# Designing a minibinder against a FIST domain-containing protein

The target is a FIST domain-containing protein from Pseudomonadota, and the sequence used here may be a single domain of it. Its binding site combines helices and neighbouring loops, with a hydrophobic patch bordered by charged, mostly acidic side chains.

Target sequence: MLHTTLISPHPETPTFLLTCTHTLQRTVIDPIHPAAVQDALGSQHLDLILLTAATELTLAAAEILHHRTGAPVLASNTLNETALPVARYLTDGEVVGLGPLAQTIYIPEGDIMCYALGSEGLLFTGPLFAGGATKHKANRTAIAKLGILPPDTTTHGGSTQGLPLGPLLEK

Starting binder, 77 residues: MRPITRRRIEDVKLFIELLEKYDRKIFPLAALVISADDDEEAQEIFETFTPEEQEAIREFFAPYRKELAEARRRAGQ

The predicted pose of the binder on its target:
């Protein structure tokens, strides 16, 4: 079972801390405020940093947090080698262990890597459904790729904390 | 999507560290402005803040405004 905590709200890339209740593996998605992540961790170990979107803010925060904690950063291979010490670049359809397994789902529009945890009924989408997405509601890639997931999948991301996936894909 | 540069990332890292050290309470607002794609969007976001929030942002960034503007001009943008 994966416990999900919102650490730093943001309309596009909110920060989530994930804790596997069995292994105690801790993963942060889209850090933007490194000290807030560290406050939430206390003395606990951070095992992994994941990015859904490579922005100046998430890249900067991830680099700081990596330096402070040693946690490896994983991100889309569309970043390639430009900005920070990414330990592993991810492609579409890969598997990442958070305790539970996450499958990557890459959305080219916006250069977004989503992380789907099917066993948990969870999906992390970063900025995919943020306010600007209303102008691009007919994102065909998102509909095709995410539409195969159960419509009651709990979706976390910008403007979409804890919302079912089905209604987000309508239109 | 604008290109991301090492120099811009270093500037944002400096901002994060300064905000954490001196005024962590404005971090969520500053994060929104930093996330803007351009100055027009940054201004639009800033205009949604309350007057008290706007003043806190201006007061914090005022001492660093010259250094950041100069850094951006040297990048050729």
């Amino acid at each position: 079972m994966l416990h999900t905590t919102l650490i730093s709200p943001h309309p596009e890339t909110p920060t989530f801390l994930l804790t596997c209740t069995h292994t105690l593996q801790r993963t942060v998605i889209d850090p933007i405020h490194p000290a807030a992540v560290q406050d939430a961790l206390g003395s606990q170990h951070l095992d992994l940093i994941l990015l859904t979107a490579a922005t100046e803010l998430t890249l900067a925060a991830a680099e700081i947090l990596h330096h402070r904690t040693g946690a490896p950063v994983l991100a889309s291979n569309t970043l390639n080698e430009t900005a920070l010490p990414v330990a592993r670049y991810l492609t579409d359809g890969e598997v990442v262990g958070l305790g539970p397994l996450a499958q990557t789902i890459y959305i080219p529009e916006g250069d977004i890597m989503c992380y789907a945890l099917g066993s948990e009924g969870l999906l992390f989408t970063g900025p995919l459904f943020a306010g600007g997405a209303t102008k691009h509601k007919a994102n065909r890639t998102a509909i095709a790729k995410l539409g195969i997931l159960p419509p009651d999948t709990t979706t976390h991301g910008g403007s979409t904390q804890g919302l079912p996936l089905g209604p987000l894909l309508e239109k | 999507m604008r290109p991301i540069t090492r120099r811009r990332i270093e500037d944002v890292k400096l901002f994060i560290e300064l905000l954490e050290k001196y005024d962590r309470k404005i971090f969520p607002l500053a994060a929104l402005v930093i996330s803007a794609d351009d100055d027009e969007e940054a201004q639009e976001i800033f205009e949604t803040f309350t007057p008290e929030e706007q003043e806190a942002i201006r007061e914090f960034f005022a001492p660093y405004r010259k250094e950041l503007a100069e850094a951006r001009r040297r990048a050729g943008q």

The binder's first helix lays Ile9, Val12 and Ile16 across a patch that includes target Leu57, Leu59, Ala60 and Ile64. Salt bridges link the binder to target Asp39, Glu56, Glu63 and Arg68, and its second helix reaches the target loops around His10 and Ile32.

All structures and binding outcomes here come from computational prediction, and none is measured. Each variant makes one swap in the current lead, the best design so far, and is compared with it.

## E17L

What happens when Glu17, in the binder's first helix, becomes leucine?

Predicted affinity stays about the same, and the swap is not kept. Glutamate only grazes target Ile64 and Arg68, whereas leucine settles against Ile64. The hydrophobic pairing is chemically reasonable but brings no clear gain.

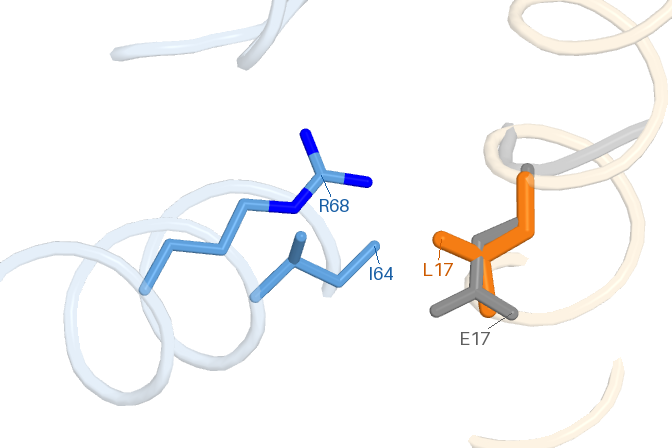
E17L near target Ile64 and Arg68, with the old side chain in gray, the new one in orange and target residues in blue. Here and below, any dashes link polar atoms that lie close in one sampled model; the text follows the consensus of the predictions, so the two can differ.

## A56E

Does it matter if Ala56, in the binder's fourth helix, becomes glutamate?

The variant is predicted to bind about equally well, so alanine stays. Neither residue has a lasting contact with the target, which suggests that the added charge lies too far from the site to matter.

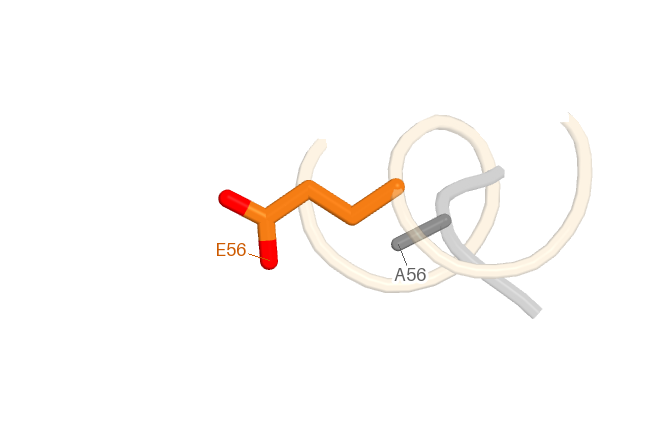
A56E, with no target residue close enough to be drawn.

## A31G

How does the binder fare with glycine replacing Ala31 in its second helix?

Predicted binding is weaker, and the swap is dropped. Alanine lightly touches target His10, Ile32 and Leu57. Glycine holds none of these contacts, and binder Ile34 also loses its packing against target Leu57. Removing the methyl group may leave a gap, and glycine's flexibility may loosen the helix.

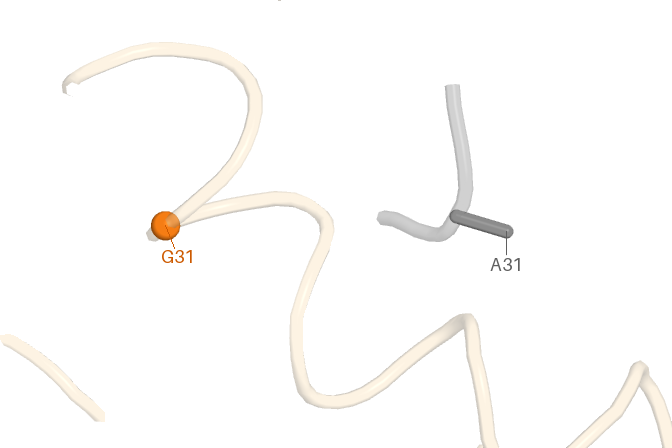
A31G, with the old binder laid onto the new pose and no target residue near enough to draw.

## F27Y

What follows when Phe27, in the binder's second helix, gains a hydroxyl to become tyrosine?

Predicted affinity is essentially unchanged. Both rings rest against target Ile32 and His33, and tyrosine adds a hydrogen bond to the Ile32 backbone. Elsewhere, binder Arg6 gains a hydrogen bond to the backbone of target Thr82, and binder Ile9 meets target Glu56. The new bonds may only repay the cost of shedding water. Phenylalanine is retained.

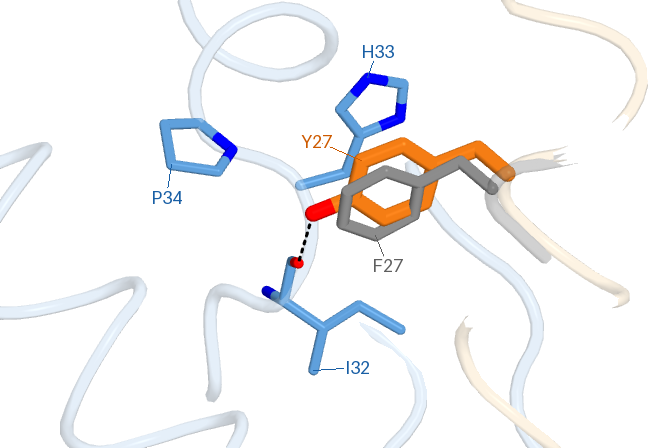
F27Y beside target Ile32, His33 and Pro34.

## R6I

What is the effect of isoleucine in place of Arg6, early in the binder's first helix?

This variant is predicted to bind far worse and is discarded. Arginine forms a salt bridge with target Glu63 and lies against target Ala83. With isoleucine, no reliable binding arrangement emerges, so there are no new contacts to inspect. Its β-branched side chain may fit poorly here, though this swap alone cannot separate the cost of adding isoleucine from that of removing arginine.

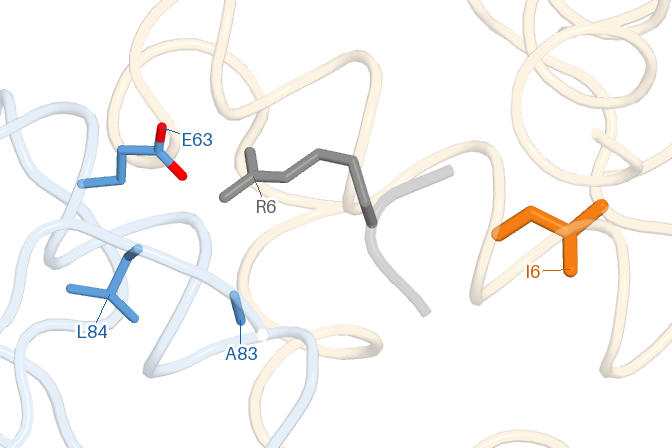
R6I laid onto the earlier design's pose, with target Glu63, Ala83 and Leu84.

## R2W

How does tryptophan compare with Arg2 in the binder's opening loop?

Predicted affinity decreases, so arginine stays. Its salt bridge to target Glu56 disappears, tryptophan finds no steady partner, and binder Ile34 no longer sits snugly against target Leu57. A flexible, positive side chain appears better suited to this acidic edge than a large neutral ring.

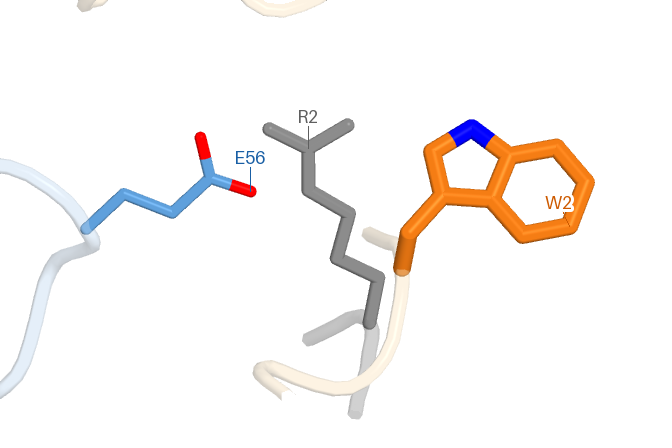
R2W with target Glu56.

## K13Y

What happens if Lys13, midway along the binder's first helix, becomes tyrosine?

Predicted binding is much weaker, and the current lead stands. Lysine runs along target Ala60, Glu63 and Ile64, pairing its charged tip with Glu63. The tyrosine variant cannot be placed on the target with confidence. The lost charge, the ring's bulk or both could be responsible.

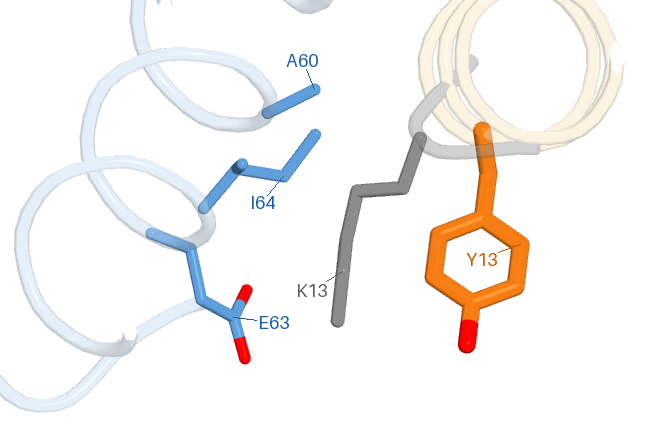
K13Y laid onto the earlier design's pose, with target Ala60, Glu63 and Ile64.

## K13E

What does reversing the charge of binder Lys13 with glutamate do?

Predicted affinity decreases sharply, and lysine is kept. Again, no dependable pose emerges. In the existing arrangement, glutamate would replace the salt bridge to target Glu63 with a like-charge pairing, where binder Glu10 already brings a negative charge close. Repulsion is a plausible contributor.

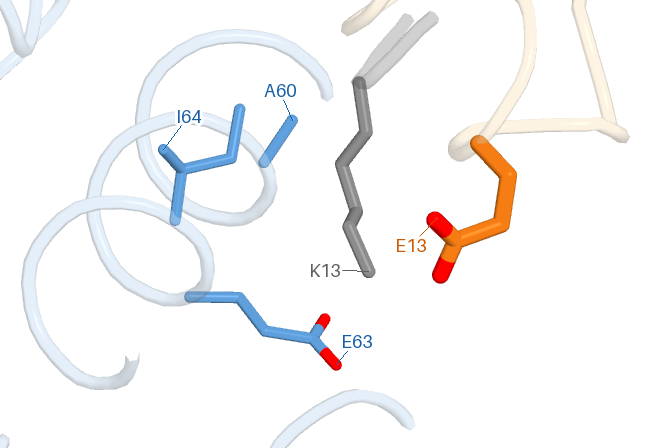
K13E superimposed on the earlier design's pose, with target Ala60, Glu63 and Ile64.

## I57V

Does shortening Ile57 to valine, in the binder's fourth helix, make a difference?

Predicted affinity increases, and this variant becomes the current lead. Neither side chain has a steady contact with the target, so the contacts do not explain the gain. The smaller residue might adjust how the binder's own helices fit together.

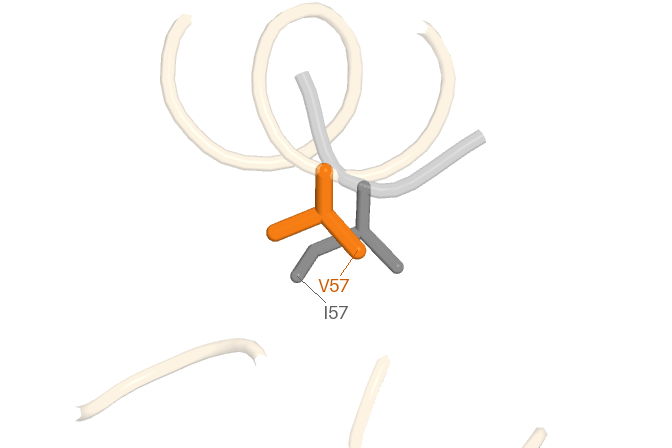
I57V, with no target residue within drawing distance.

## E20M

How does methionine fare in place of Glu20 in the binder's first helix?

The variant is predicted to bind much worse than the current lead and is set aside. Glutamate touches target Ala35, hydrogen-bonds to its backbone and forms a salt bridge with target Arg68. Methionine lies against target Pro34, Ala35 and Arg68 but makes neither polar interaction. Nonpolar contact apparently cannot replace a well-placed carboxylate here.

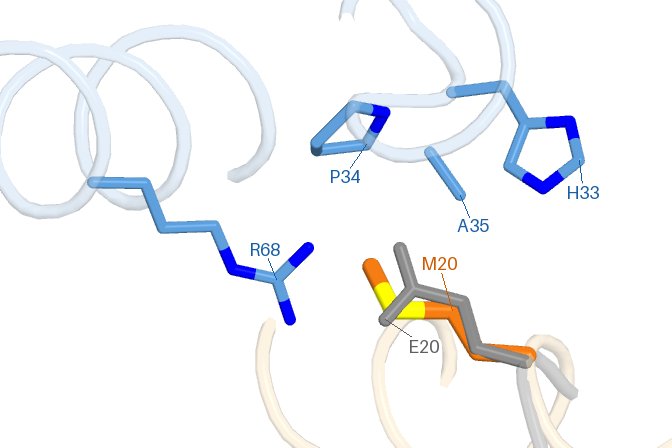
E20M among target His33, Pro34, Ala35 and Arg68.

## K13F

What results from putting phenylalanine at binder position 13?

Predicted binding is far weaker, so lysine remains. Its packing and its salt bridge to target Glu63 give way to a complex with no trustworthy arrangement. Tyrosine, glutamate and phenylalanine all fare badly here, suggesting that the position needs a slender chain with a positive tip.

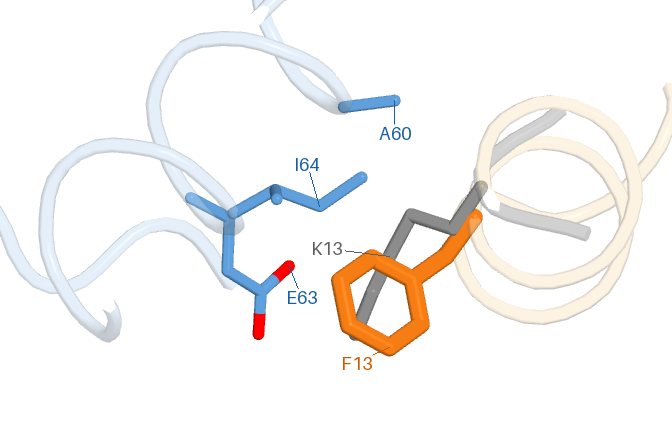
K13F with target Ala60, Glu63 and Ile64.

## I26L

What happens when Ile26, in the binder's second helix, becomes its isomer leucine?

Predicted binding is stronger, and the current lead now carries I26L/I57V. Neither residue engages the target steadily, leaving the cause uncertain. Leucine generally suits helices better than isoleucine does, so it may steady the segment that presents binder Arg24 and Phe27.

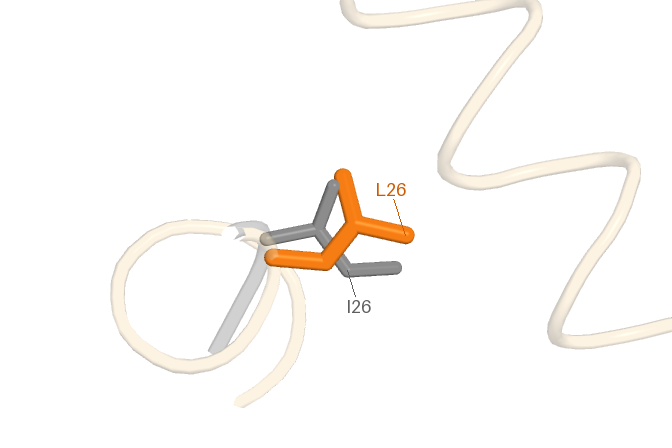
I26L, with no target residue close enough to appear.

## I34F

How does the binder respond to phenylalanine replacing Ile34 in its second helix?

It is predicted to bind worse, and the swap is not carried forward. In the current lead, Ile34 only brushes target Glu56 and Leu57, and the larger ring does no more. Binder Glu20 gains contact with target His33, but the salt bridge from binder Arg2 to target Glu56 is lost. The added bulk may disturb the arrangement around Glu56.

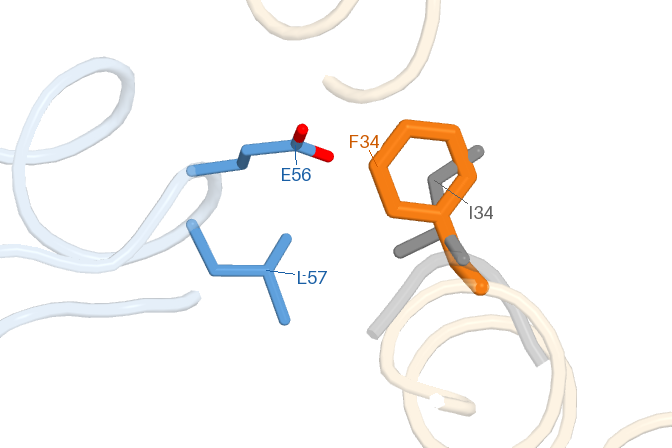
I34F near target Glu56 and Leu57.

## Q43E

What comes of changing Gln43, in the binder's third helix, to glutamate?

Predicted affinity holds roughly level, and the current lead is unchanged. The swap adds a charge while preserving shape, and neither side chain makes a persistent contact with the target.

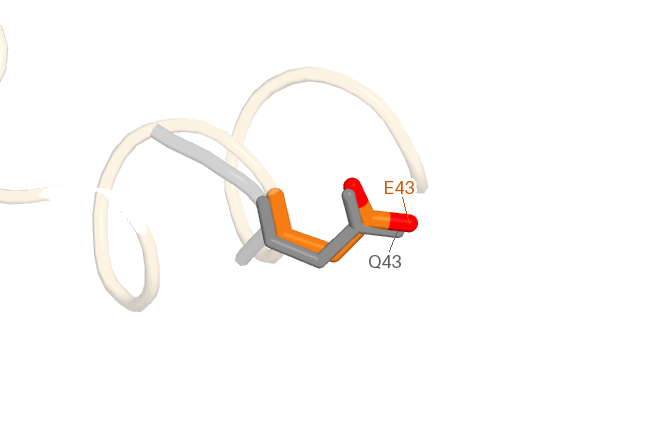
Q43E, with no target residue near enough to be shown.

## I16W

What does tryptophan do in place of Ile16 in the binder's first helix?

Predicted affinity decreases greatly, so isoleucine stays. It nestles among target Pro34, Leu57, Ala60, Ala61 and Ile64. Tryptophan keeps Pro34 and Ile64 but trades the others for target Ile32 and His33, hydrogen-bonding to the Ile32 backbone.

Binder Phe27 shifts from target Ile32 to Ala35, and binder Ile34 gains packing against target Leu57. Meanwhile, binder Glu20 and Ser35 lose their hydrogen bonds to target Ala35 and His10, respectively. The ring seems too large for the hollow, unsettling the surrounding interface.

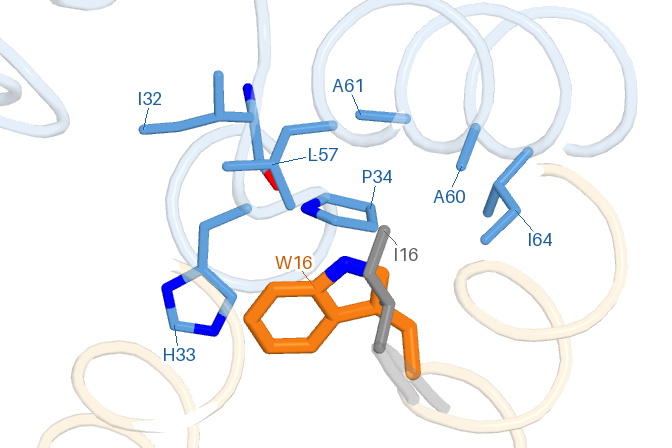
I16W with target Ile32, His33, Pro34, Leu57, Ala60, Ala61 and Ile64.

## F27W

How does tryptophan fare in place of Phe27 in the binder's second helix?

Predicted binding is about as strong as before, and phenylalanine is kept. Tryptophan maintains contact with target His33 while exchanging target Ile32 for Ala35 and Ala36. Together with F27Y, this suggests a surface that accommodates different aromatic rings without a clear preference.

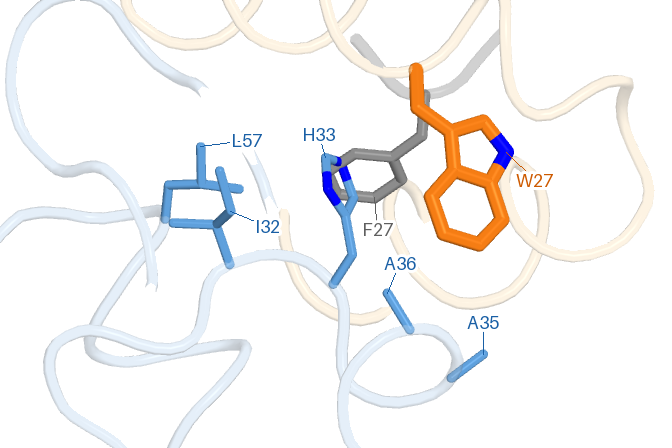
F27W with target Ile32, His33, Ala35, Ala36 and Leu57.

## R6A

What happens when Arg6, in the binder's first helix, is trimmed to alanine?

Predicted affinity hardly moves, and the current lead stays. Arginine's salt bridge to target Glu63 is gone, as are its packing and backbone hydrogen bond with target Ala83, and alanine makes no stable contact in return. Those interactions therefore look dispensable. The damage from R6I more likely comes from isoleucine itself, whose branched shape is less helix-friendly than alanine's.

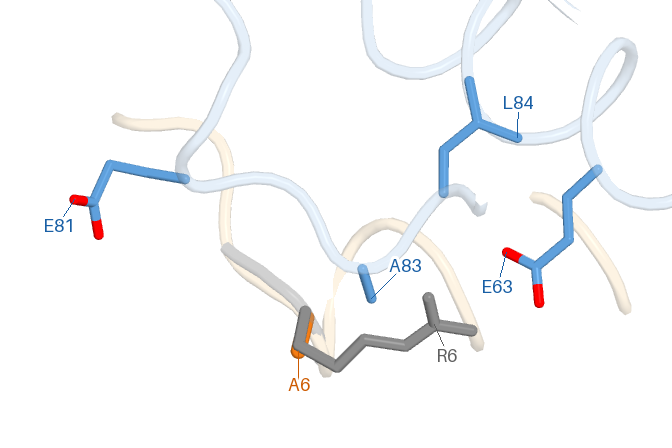
R6A with target Glu63, Glu81, Ala83 and Leu84.

## I4L

What is the effect of leucine replacing Ile4 in the binder's opening loop?

The variant is predicted to bind far worse and is dropped. Leucine retains isoleucine's contacts with target Thr55, Glu56 and Leu59 and adds Ala54. However, binder Arg2 loses its salt bridge to target Glu56, and binder Ile16 loses its packing against target Leu57. The altered branching may shift the loop and adjoining helix, though the contacts only partly explain so large a drop.

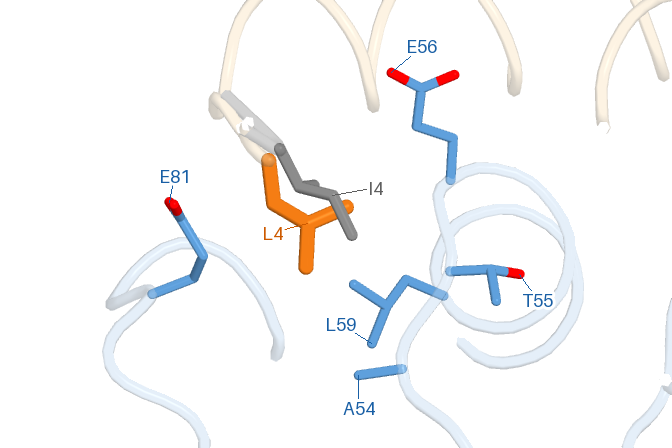
I4L beside target Ala54, Thr55, Glu56, Leu59 and Glu81.

## The final design

The best design overall is I26L/I57V, which is predicted to bind far better than the starting binder.

Final sequence: MRPITRRRIEDVKLFIELLEKYDRKLFPLAALVISADDDEEAQEIFETFTPEEQEAVREFFAPYRKELAEARRRAGQ

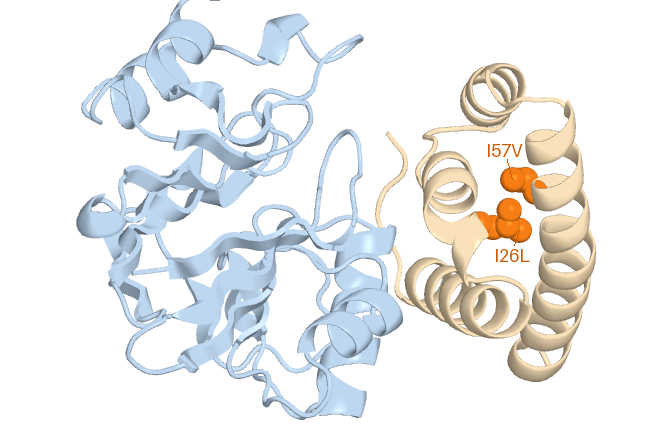
The final complex, with the target in pale blue, the binder in pale orange and the I26L/I57V side chains as orange spheres.

## What this target wants from a binder

The predictions favor a helix that lays compact aliphatic side chains on the target patch from Leu57 to Ile64. Binder Ile9, Val12 and Ile16 fill this role, although only position 16 is tested. Ile4 extends the packing from the opening loop, where even leucine is a poor substitute.

Around that patch, they favor complementary charges: binder Lys13 with target Glu63, binder Arg2 with target Glu56, and binder Glu20 with target Arg68 and the Ala35 backbone. Binder Arg8, Arg24 and Ser35 add polar links whose importance is untested. Binder position 27 accepts phenylalanine, tyrosine or tryptophan, and position 6 accepts arginine or alanine.

The predictions argue against bulky rings at binder positions 2, 13, 16 and 34, an acid at 13, methionine at 20, isoleucine at 6 and glycine at 31. They favor preserving the interface while refining the binder around it, since both gains, Leu26 and Val57, come from conservative swaps at positions with no steady target contact.